Scientist: The target is a helix-turn-helix domain-containing protein from Microvirga: MQIASSGGRRLRHAALAGRKLALETGRTVTRKELSAAARDAGKALDLRPAQRAVLSELVACWGEQEWERLLVWPSNDYFMTRTGLTERAIRRILRQLVDLQLVTPKDSPNGKRFAVKDLAGQVVDAFGFDLTPVYARRGDWAVMLLEQKQLREV

The starting nanobody is: QVQLVESGGGLVQAGASLRLSCAASGSLAGLSVYAMGWYRQAPGKQRELVAAIASSSGYTNYADSVKGRFTISRDRAKNMVYLQMNSLKPEDTAVYYCNFPYYYRGNPGSSWGQGTQVTVSS

Co-folded model of the target and the binder:
Amino acid sequence: MQIASSGGRRLRHAALAGRKLALETGRTVTRKELSAAARDAGKALDLRPAQRAVLSELVACWGEQEWERLLVWPSNDYFMTRTGLTERAIRRILRQLVDLQLVTPKDSPNGKRFAVKDLAGQVVDAFGFDLTPVYARRGDWAVMLLEQKQLREV
Amino acid sequence: QVQLVESGGGLVQAGASLRLSCAASGSLAGLSVYAMGWYRQAPGKQRELVAAIASSSGYTNYADSVKGRFTISRDRAKNMVYLQMNSLKPEDTAVYYCNFPYYYRGNPGSSWGQGTQVTVSS
Repeated sequence: MQIASSGGRRLRHAALAGRKLALETGRTVTRKELSAAARDAGKALDLRPAQRAVLSELVACWGEQEWERLLVWPSNDYFMTRTGLTERAIRRILRQLVDLQLVTPKDSPNGKRFAVKDLAGQVVDAFGFDLTPVYARRGDWAVMLLEQKQLREV
Repeated sequence: QVQLVESGGGLVQAGASLRLSCAASGSLAGLSVYAMGWYRQAPGKQRELVAAIASSSGYTNYADSVKGRFTISRDRAKNMVYLQMNSLKPEDTAVYYCNFPYYYRGNPGSSWGQGTQVTVSS
């Protein structure tokens, strides 16, 4: 495997590195922390306004419950109502966020997004998006923002 | 409150090496340290970033003036950060500080150490 060649190979390496993104065991993530990570990602990657809007709405769906997983399951209609974007634009942007390794899709067999709850009403699984990558990479955003600050000189 | 303690500084000749360490003390319970960095401040100058590392991924950034000579590393389990400084130059003379941005119960914060002096003579 030739891994030291073109930018396409560099992209494949980035995708492989992303497979190791996971939440720290025994720590509860807050919505404030997740929102900050998403905001920092938007700045670090210079996301376009529509991309930032969709990412922000993904975070807005997430509850501050004591979950070990950062799963959300908003419909495309949810995004359309909140952002004013077309369904086609929403699908494209969600794909772009997945390609940037900001979120991971978890698809159901019929393509619908929903939560699975136990008899006590607790969410035990979901089909939609896992927001773990944008949170787990928060150190990357911080370092990238420091680099950008140095380059601007102001 | 988290306290940072830098160590490993000293007076050395040009071309020598030093290894700086930064240890966190105090209660680490509930802290989420996601990046670590080394900064330096020479007399009469503003504090500048030397190197930074993302805690989880190990992604690094270096000031141009130290690339190839300095290496930042961390021990995630102990919340320690290191700076290996090789081929030291008189221009590297400064007080070196570490900094850890963190979250505590969802609130952002950061901590600075008191610094360690590095002096490189000709």

With each chain numbered sequentially, how does it sit?

Colleague: Mostly along one target helix. Binder Y34 rests on target R138, G139 and A142, and binder Y59 covers V143 and M144 while hydrogen-bonding to E147. CDR3 reaches target K32 and E33. All structures and binding changes here come from a model's assessment of each variant's interface, not from measurement.

Scientist: What about S to D at position 32, S to V at 56 and Y to F at 103?

Colleague: Predicted affinity rises, making this the current lead. Binder S32 hydrogen-bonded to target R138; the negative aspartate forms salt bridges with both R138 and R27, despite nearby E33. Binder F103 adds target A36 to its E33 contact, while position 56 still grazes A136. Charge pairing plausibly helps, but no change is isolated.

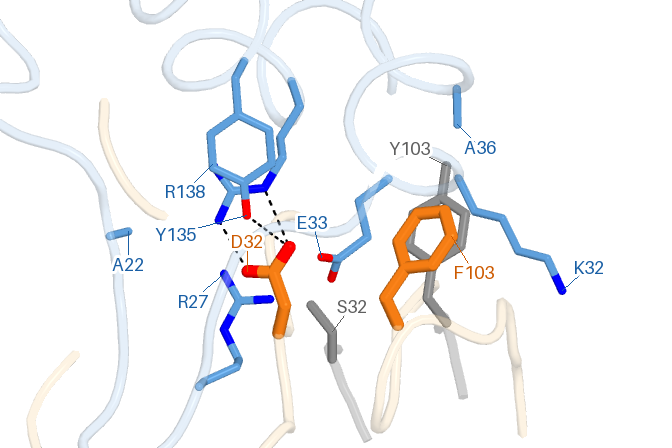
S to D at 32 and Y to F at 103 near target R27, E33, A36 and R138, with old side chains gray, new ones orange and target residues blue. Throughout, dashed lines are the polar contacts of just the one model drawn; the text follows the consensus of the predictions, so the two can differ.

Scientist: And Y to H at 59, N to R at 61 and F to Y at 103?

Colleague: That is predicted to bind far worse. The binder shifts, and H59 merely brushes target D140, losing the tyrosine's contacts. Binder R61 keeps target E147 but loses the Q150 hydrogen bond; position 103 keeps its partners.

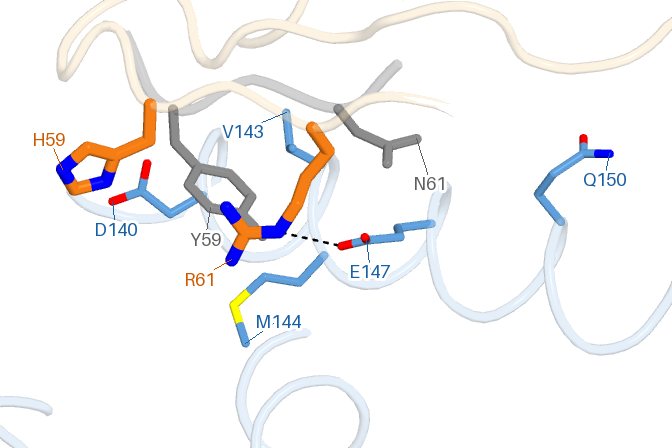
Y to H at 59 and N to R at 61, with target D140, V143, M144, E147 and Q150.

Scientist: Y to N at 34, with Y to V at 59?

Colleague: Predicted affinity falls steeply. The model cannot place the binder reliably, perhaps because two rings that lay against the target helix are gone.

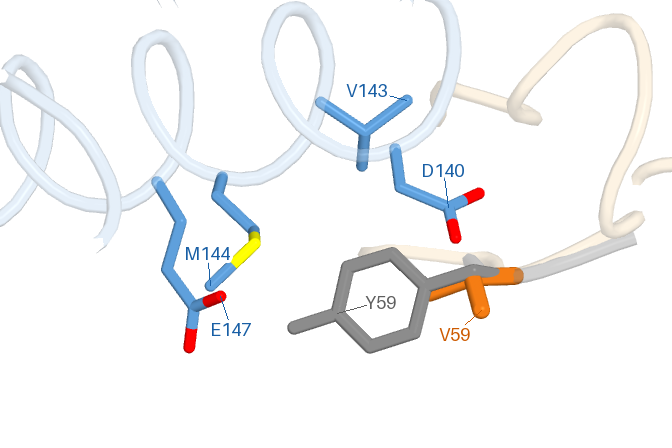
Y to V at 59, overlaid on the earlier pose, near target V143, M144 and E147.

Scientist: What does Y to S at 59 do alone?

Colleague: It is predicted to diminish binding greatly. Serine only skims target D140 and V143, and binder N61 loses its bond to Q150. Serine seems too short to cover the hydrophobic V143 and M144 patch.

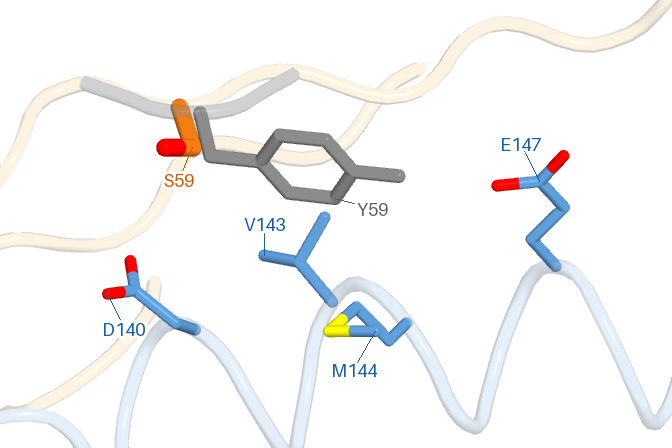
Y to S at 59 beside target D140, V143, M144 and E147.

Scientist: L to I at 31, in CDR1?

Colleague: Predicted affinity is about level, so the current lead stays. Both similar side chains make only glancing contact with target R27.

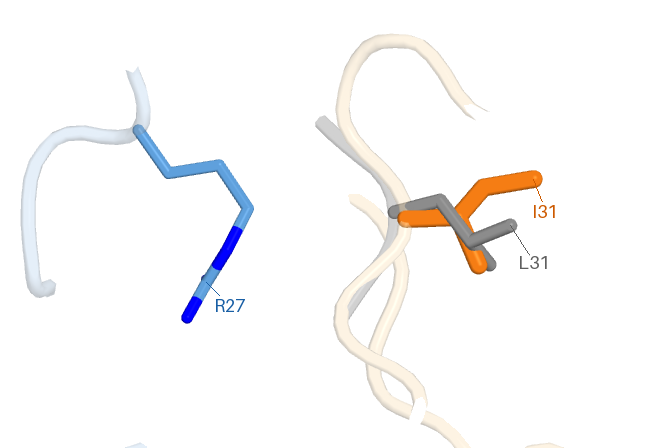
L to I at 31 beside target R27.

Scientist: How about A to Y at 35, Y to N at 59 and F to Y at 103?

Colleague: It is far inferior by the score. Binder Y35 meets target A142, V143 and L146, where alanine made little contact. But binder N59 trades the tyrosine's contacts for a hydrogen bond to target D140, Y103 loses target A36, and L49 leaves target Q150. The added packing apparently cannot compensate.

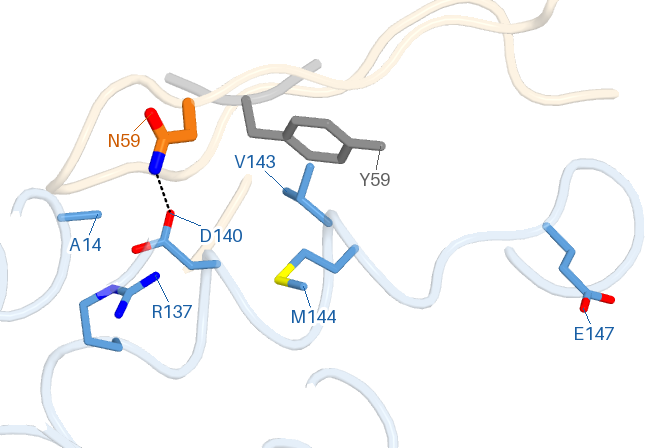
Y to N at 59 with target D140, V143, M144 and E147.

Scientist: L to Q at 31?

Colleague: The model finds it less likely to bind. The light touch on target R27 disappears, the pose moves, and binder F103 comes off target E33 and A36. Leucine's slight contact doesn't explain that wider disruption.

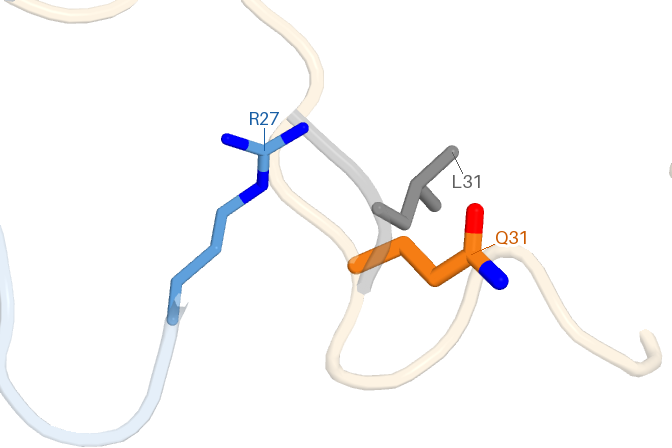
L to Q at 31 near target R27.

Scientist: And Y to W at 59?

Colleague: Predicted affinity falls. Tryptophan still covers target V143 and M144, but the E147 hydrogen bond goes, as does binder N61's bond to Q150. An aromatic ring alone seems insufficient.

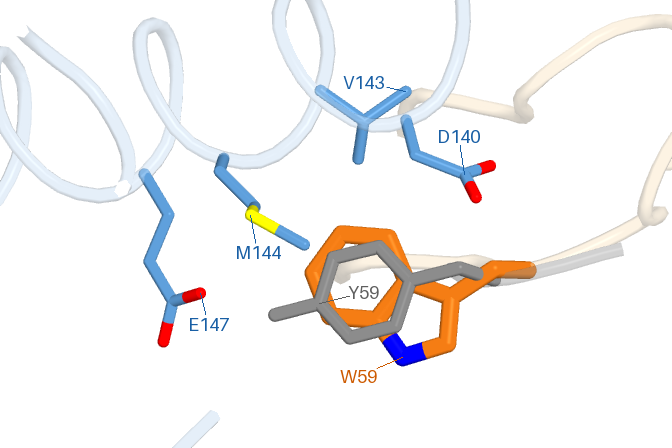
Y to W at 59 beside target V143, M144 and E147.

Scientist: What of Y to Q at 34, S to H at 57 and N to K at 61?

Colleague: Binding is predicted to be much worse, and no dependable pose emerges. This round replaces a packed ring and the hydrogen-bond partners of target D140 and Q150 together, so blame can't be assigned.

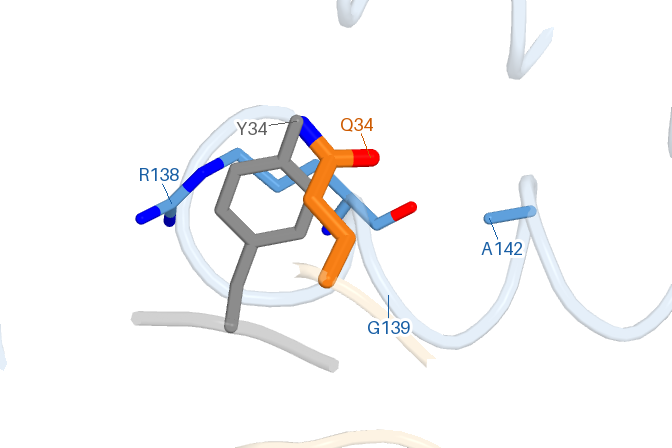
Y to Q at 34 with target R138, G139 and A142.

Scientist: L to I at 31, plus Y to I at 59?

Colleague: The pair is inferior by the score. In a shifted pose, binder I31 loses target R27, and I59 lies on target D140 instead of V143 and M144. Binder L49 and N61 release target Q150, though N61 gains a bond to V143's backbone. Since I31 alone was neutral, position 59 is the likelier cause.

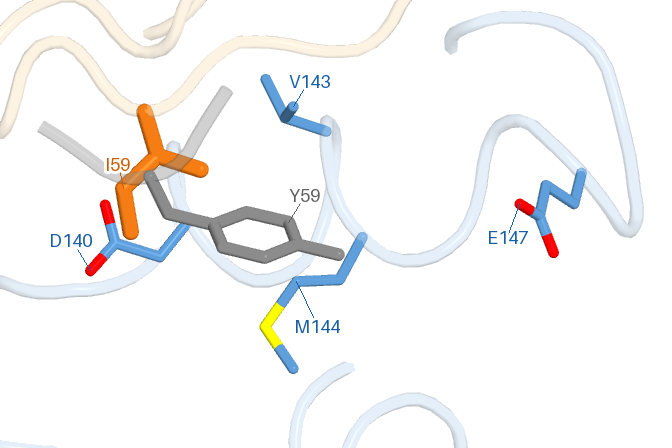
Y to I at 59 near target D140, V143 and M144.

Scientist: L to D at 31 and N to Y at 107?

Colleague: Predicted affinity falls sharply. Binder D31 sits near target E24, where like charges may repel, and Y107 loses the hydrogen bond to target K32. As the binder shifts, its P101 gains target L146, but its D32 loses the R138 salt bridge and R27 packing, and its Y34 loses A142.

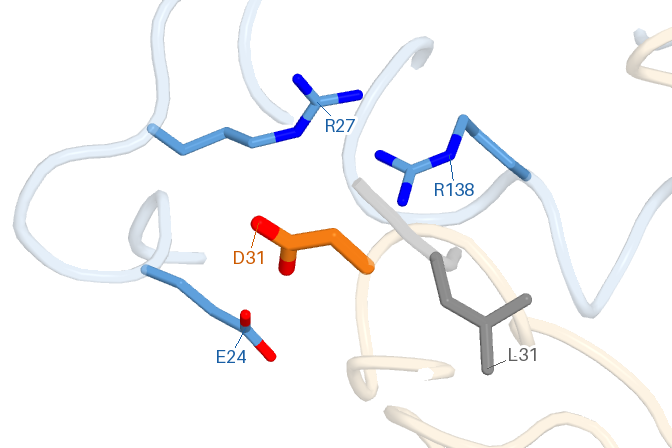
L to D at 31, with the old binder overlaid on the new pose, near target E24, R27 and R138.

Scientist: A to W at 35 with N to E at 107?

Colleague: By the model, this is far less likely to bind. The binder sits differently, with W35 against target S108, P109 and F127, and E107 lacking the bond to target K32. Tryptophan may be too bulky for alanine's place beside the helix, though either change could matter.

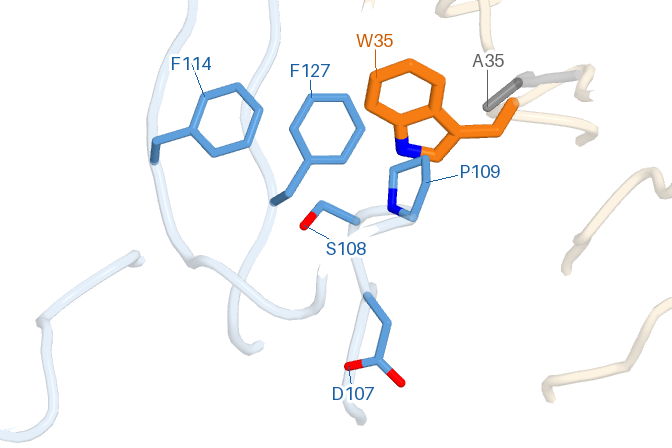
A to W at 35, with the old binder overlaid on the new pose, near target S108, P109 and F127.

Scientist: D to E at 32 and Y to G at 59?

Colleague: Together they are predicted to diminish binding severely, leaving the placement uncertain. Glutamate keeps the charge that paired with the target arginines but is longer, while glycine removes the side chain covering target V143 and M144.

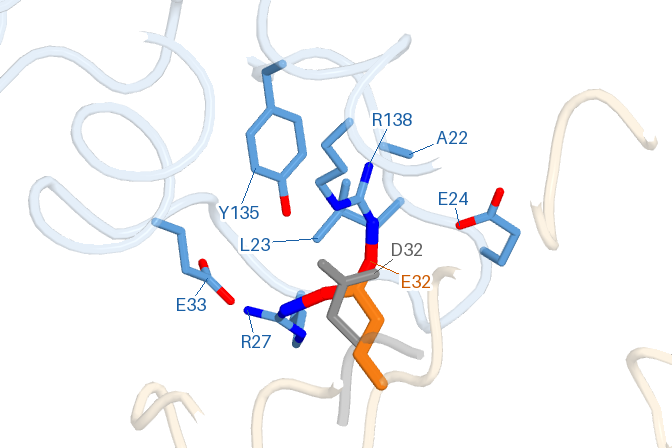
D to E at 32 among target R27, E33 and R138.

Scientist: Y to R at 34 on its own?

Colleague: It is predicted to bind far worse. The binder adopts another pose, with R34 just grazing target M144 and E147. A flexible, positive side chain probably suits the ring's site beside target R138 poorly.

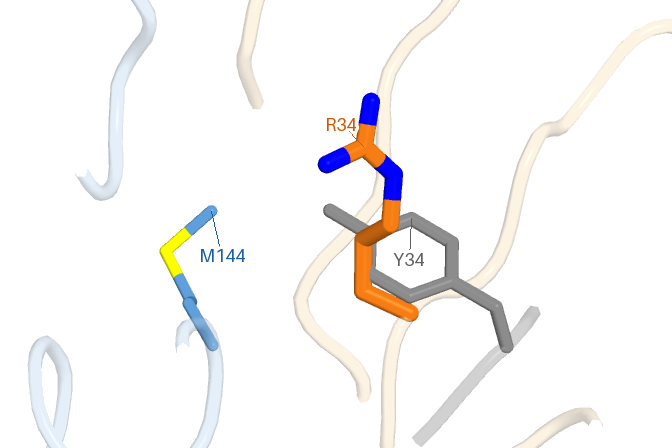
Y to R at 34, with the old binder overlaid on the new pose, near target M144.

Scientist: A to S at 29, Y to F at 34 and Y to T at 59?

Colleague: That variant is far inferior by the score, with no trustworthy pose. Binder A29 had no stable contact, whereas both tyrosines lay on the target helix. With position 59 also changed, phenylalanine at 34 can't be judged separately.

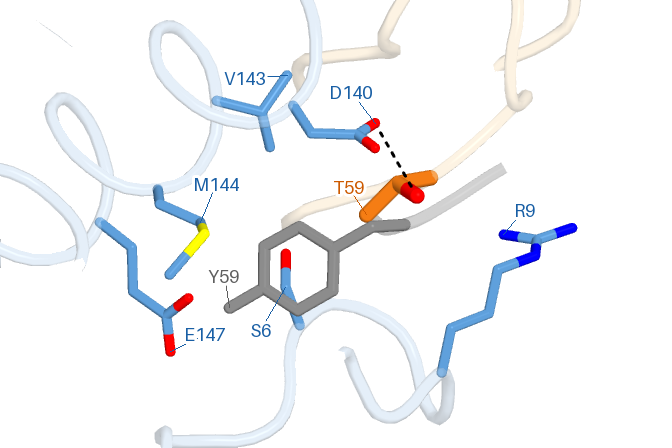
Y to T at 59 with target D140, V143, M144 and E147.

Scientist: L to H at 28 and F to W at 103?

Colleague: They are predicted to boost binding, and both enter the current lead. Binder W103 keeps target E33 and A36 and adds K32, while position 28 makes no lasting contact before or after. The broader ring is the plausible contributor, though it isn't tested alone.

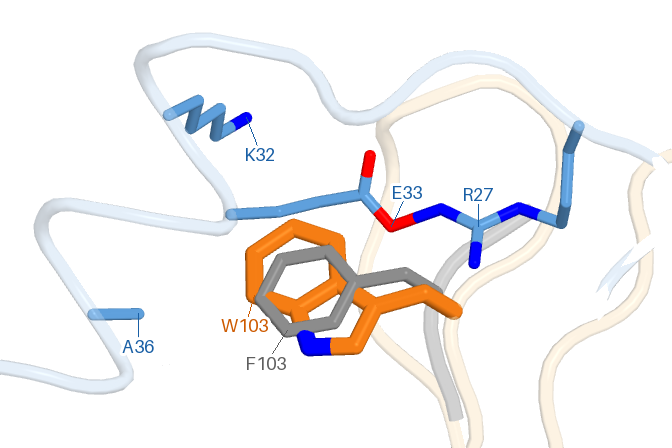
F to W at 103 beside target K32, E33 and A36.

Scientist: P to H at 101?

Colleague: Predicted affinity rises, and this becomes the current lead. Proline had no consistent contact; histidine brushes target L146. Binder L49 gains a backbone hydrogen bond to target Q150, binder N61 switches its bond from Q150 to E147, and binder N107 regains its bond to K32. Replacing rigid proline may let CDR3 and the interface settle.

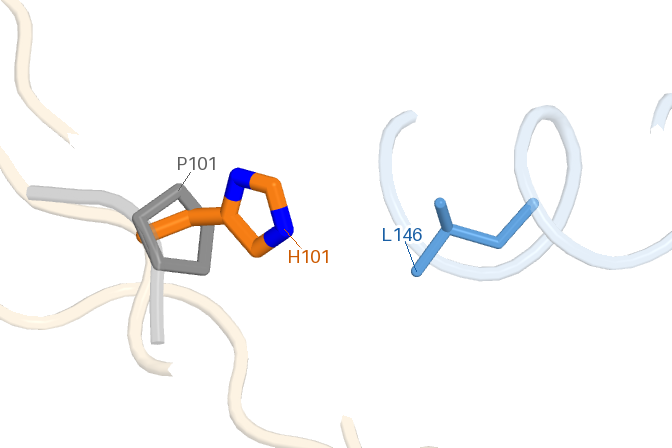
P to H at 101 beside target L146.

Scientist: D to T at 32 with Y to W at 34?

Colleague: The model rates it much less likely to bind and finds no reliable placement. Threonine cannot form salt bridges with target R27 and R138, and tryptophan may crowd the helix near G139.

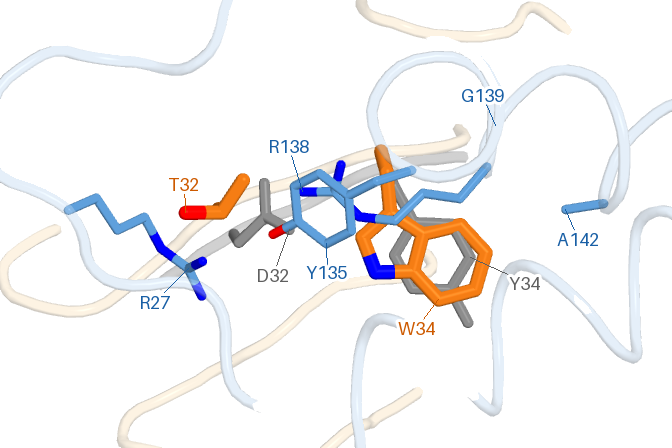
Y to W at 34 and D to T at 32, with target R27, R138, G139 and A142.

Scientist: Which design is best overall?

Colleague: The one carrying H28, D32, V56, H101 and W103, predicted to bind far better than the start, with a confidently modelled interface: QVQLVESGGGLVQAGASLRLSCAASGSHAGLDVYAMGWYRQAPGKQRELVAAIASVSGYTNYADSVKGRFTISRDRAKNMVYLQMNSLKPEDTAVYYCNFHYWYRGNPGSSWGQGTQVTVSS

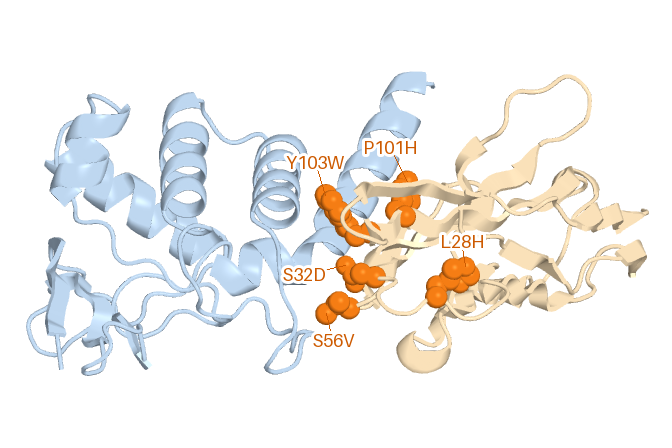
The final complex, with the target pale blue, the binder pale orange and side chains differing from the start as orange spheres.

Scientist: So what does this target want from a binder?

Colleague: The predictions favor two tyrosines on the target helix: binder Y34 over R138, G139 and A142, and Y59 over D140, V143 and M144. Every variant replacing either is predicted to bind worse. Y59's hydrogen bond to E147 is absent from the final design, so its shape may matter most.

They also favor aspartate at binder 32 between target R27 and R138, and a broad aromatic at 103 against target K32, E33 and A36, though both arrived with other changes. Histidine is preferred over proline at 101. Binder S57, N61 and N107 supply hydrogen bonds to target D140, E147 and K32, while binder L49, A52 and A54 add nonpolar packing.

Finally, they favor leucine or isoleucine at binder 31 over glutamine. On weaker evidence from combined changes, they argue against an acid at 31, near target E24, and bulky rings at binder 35.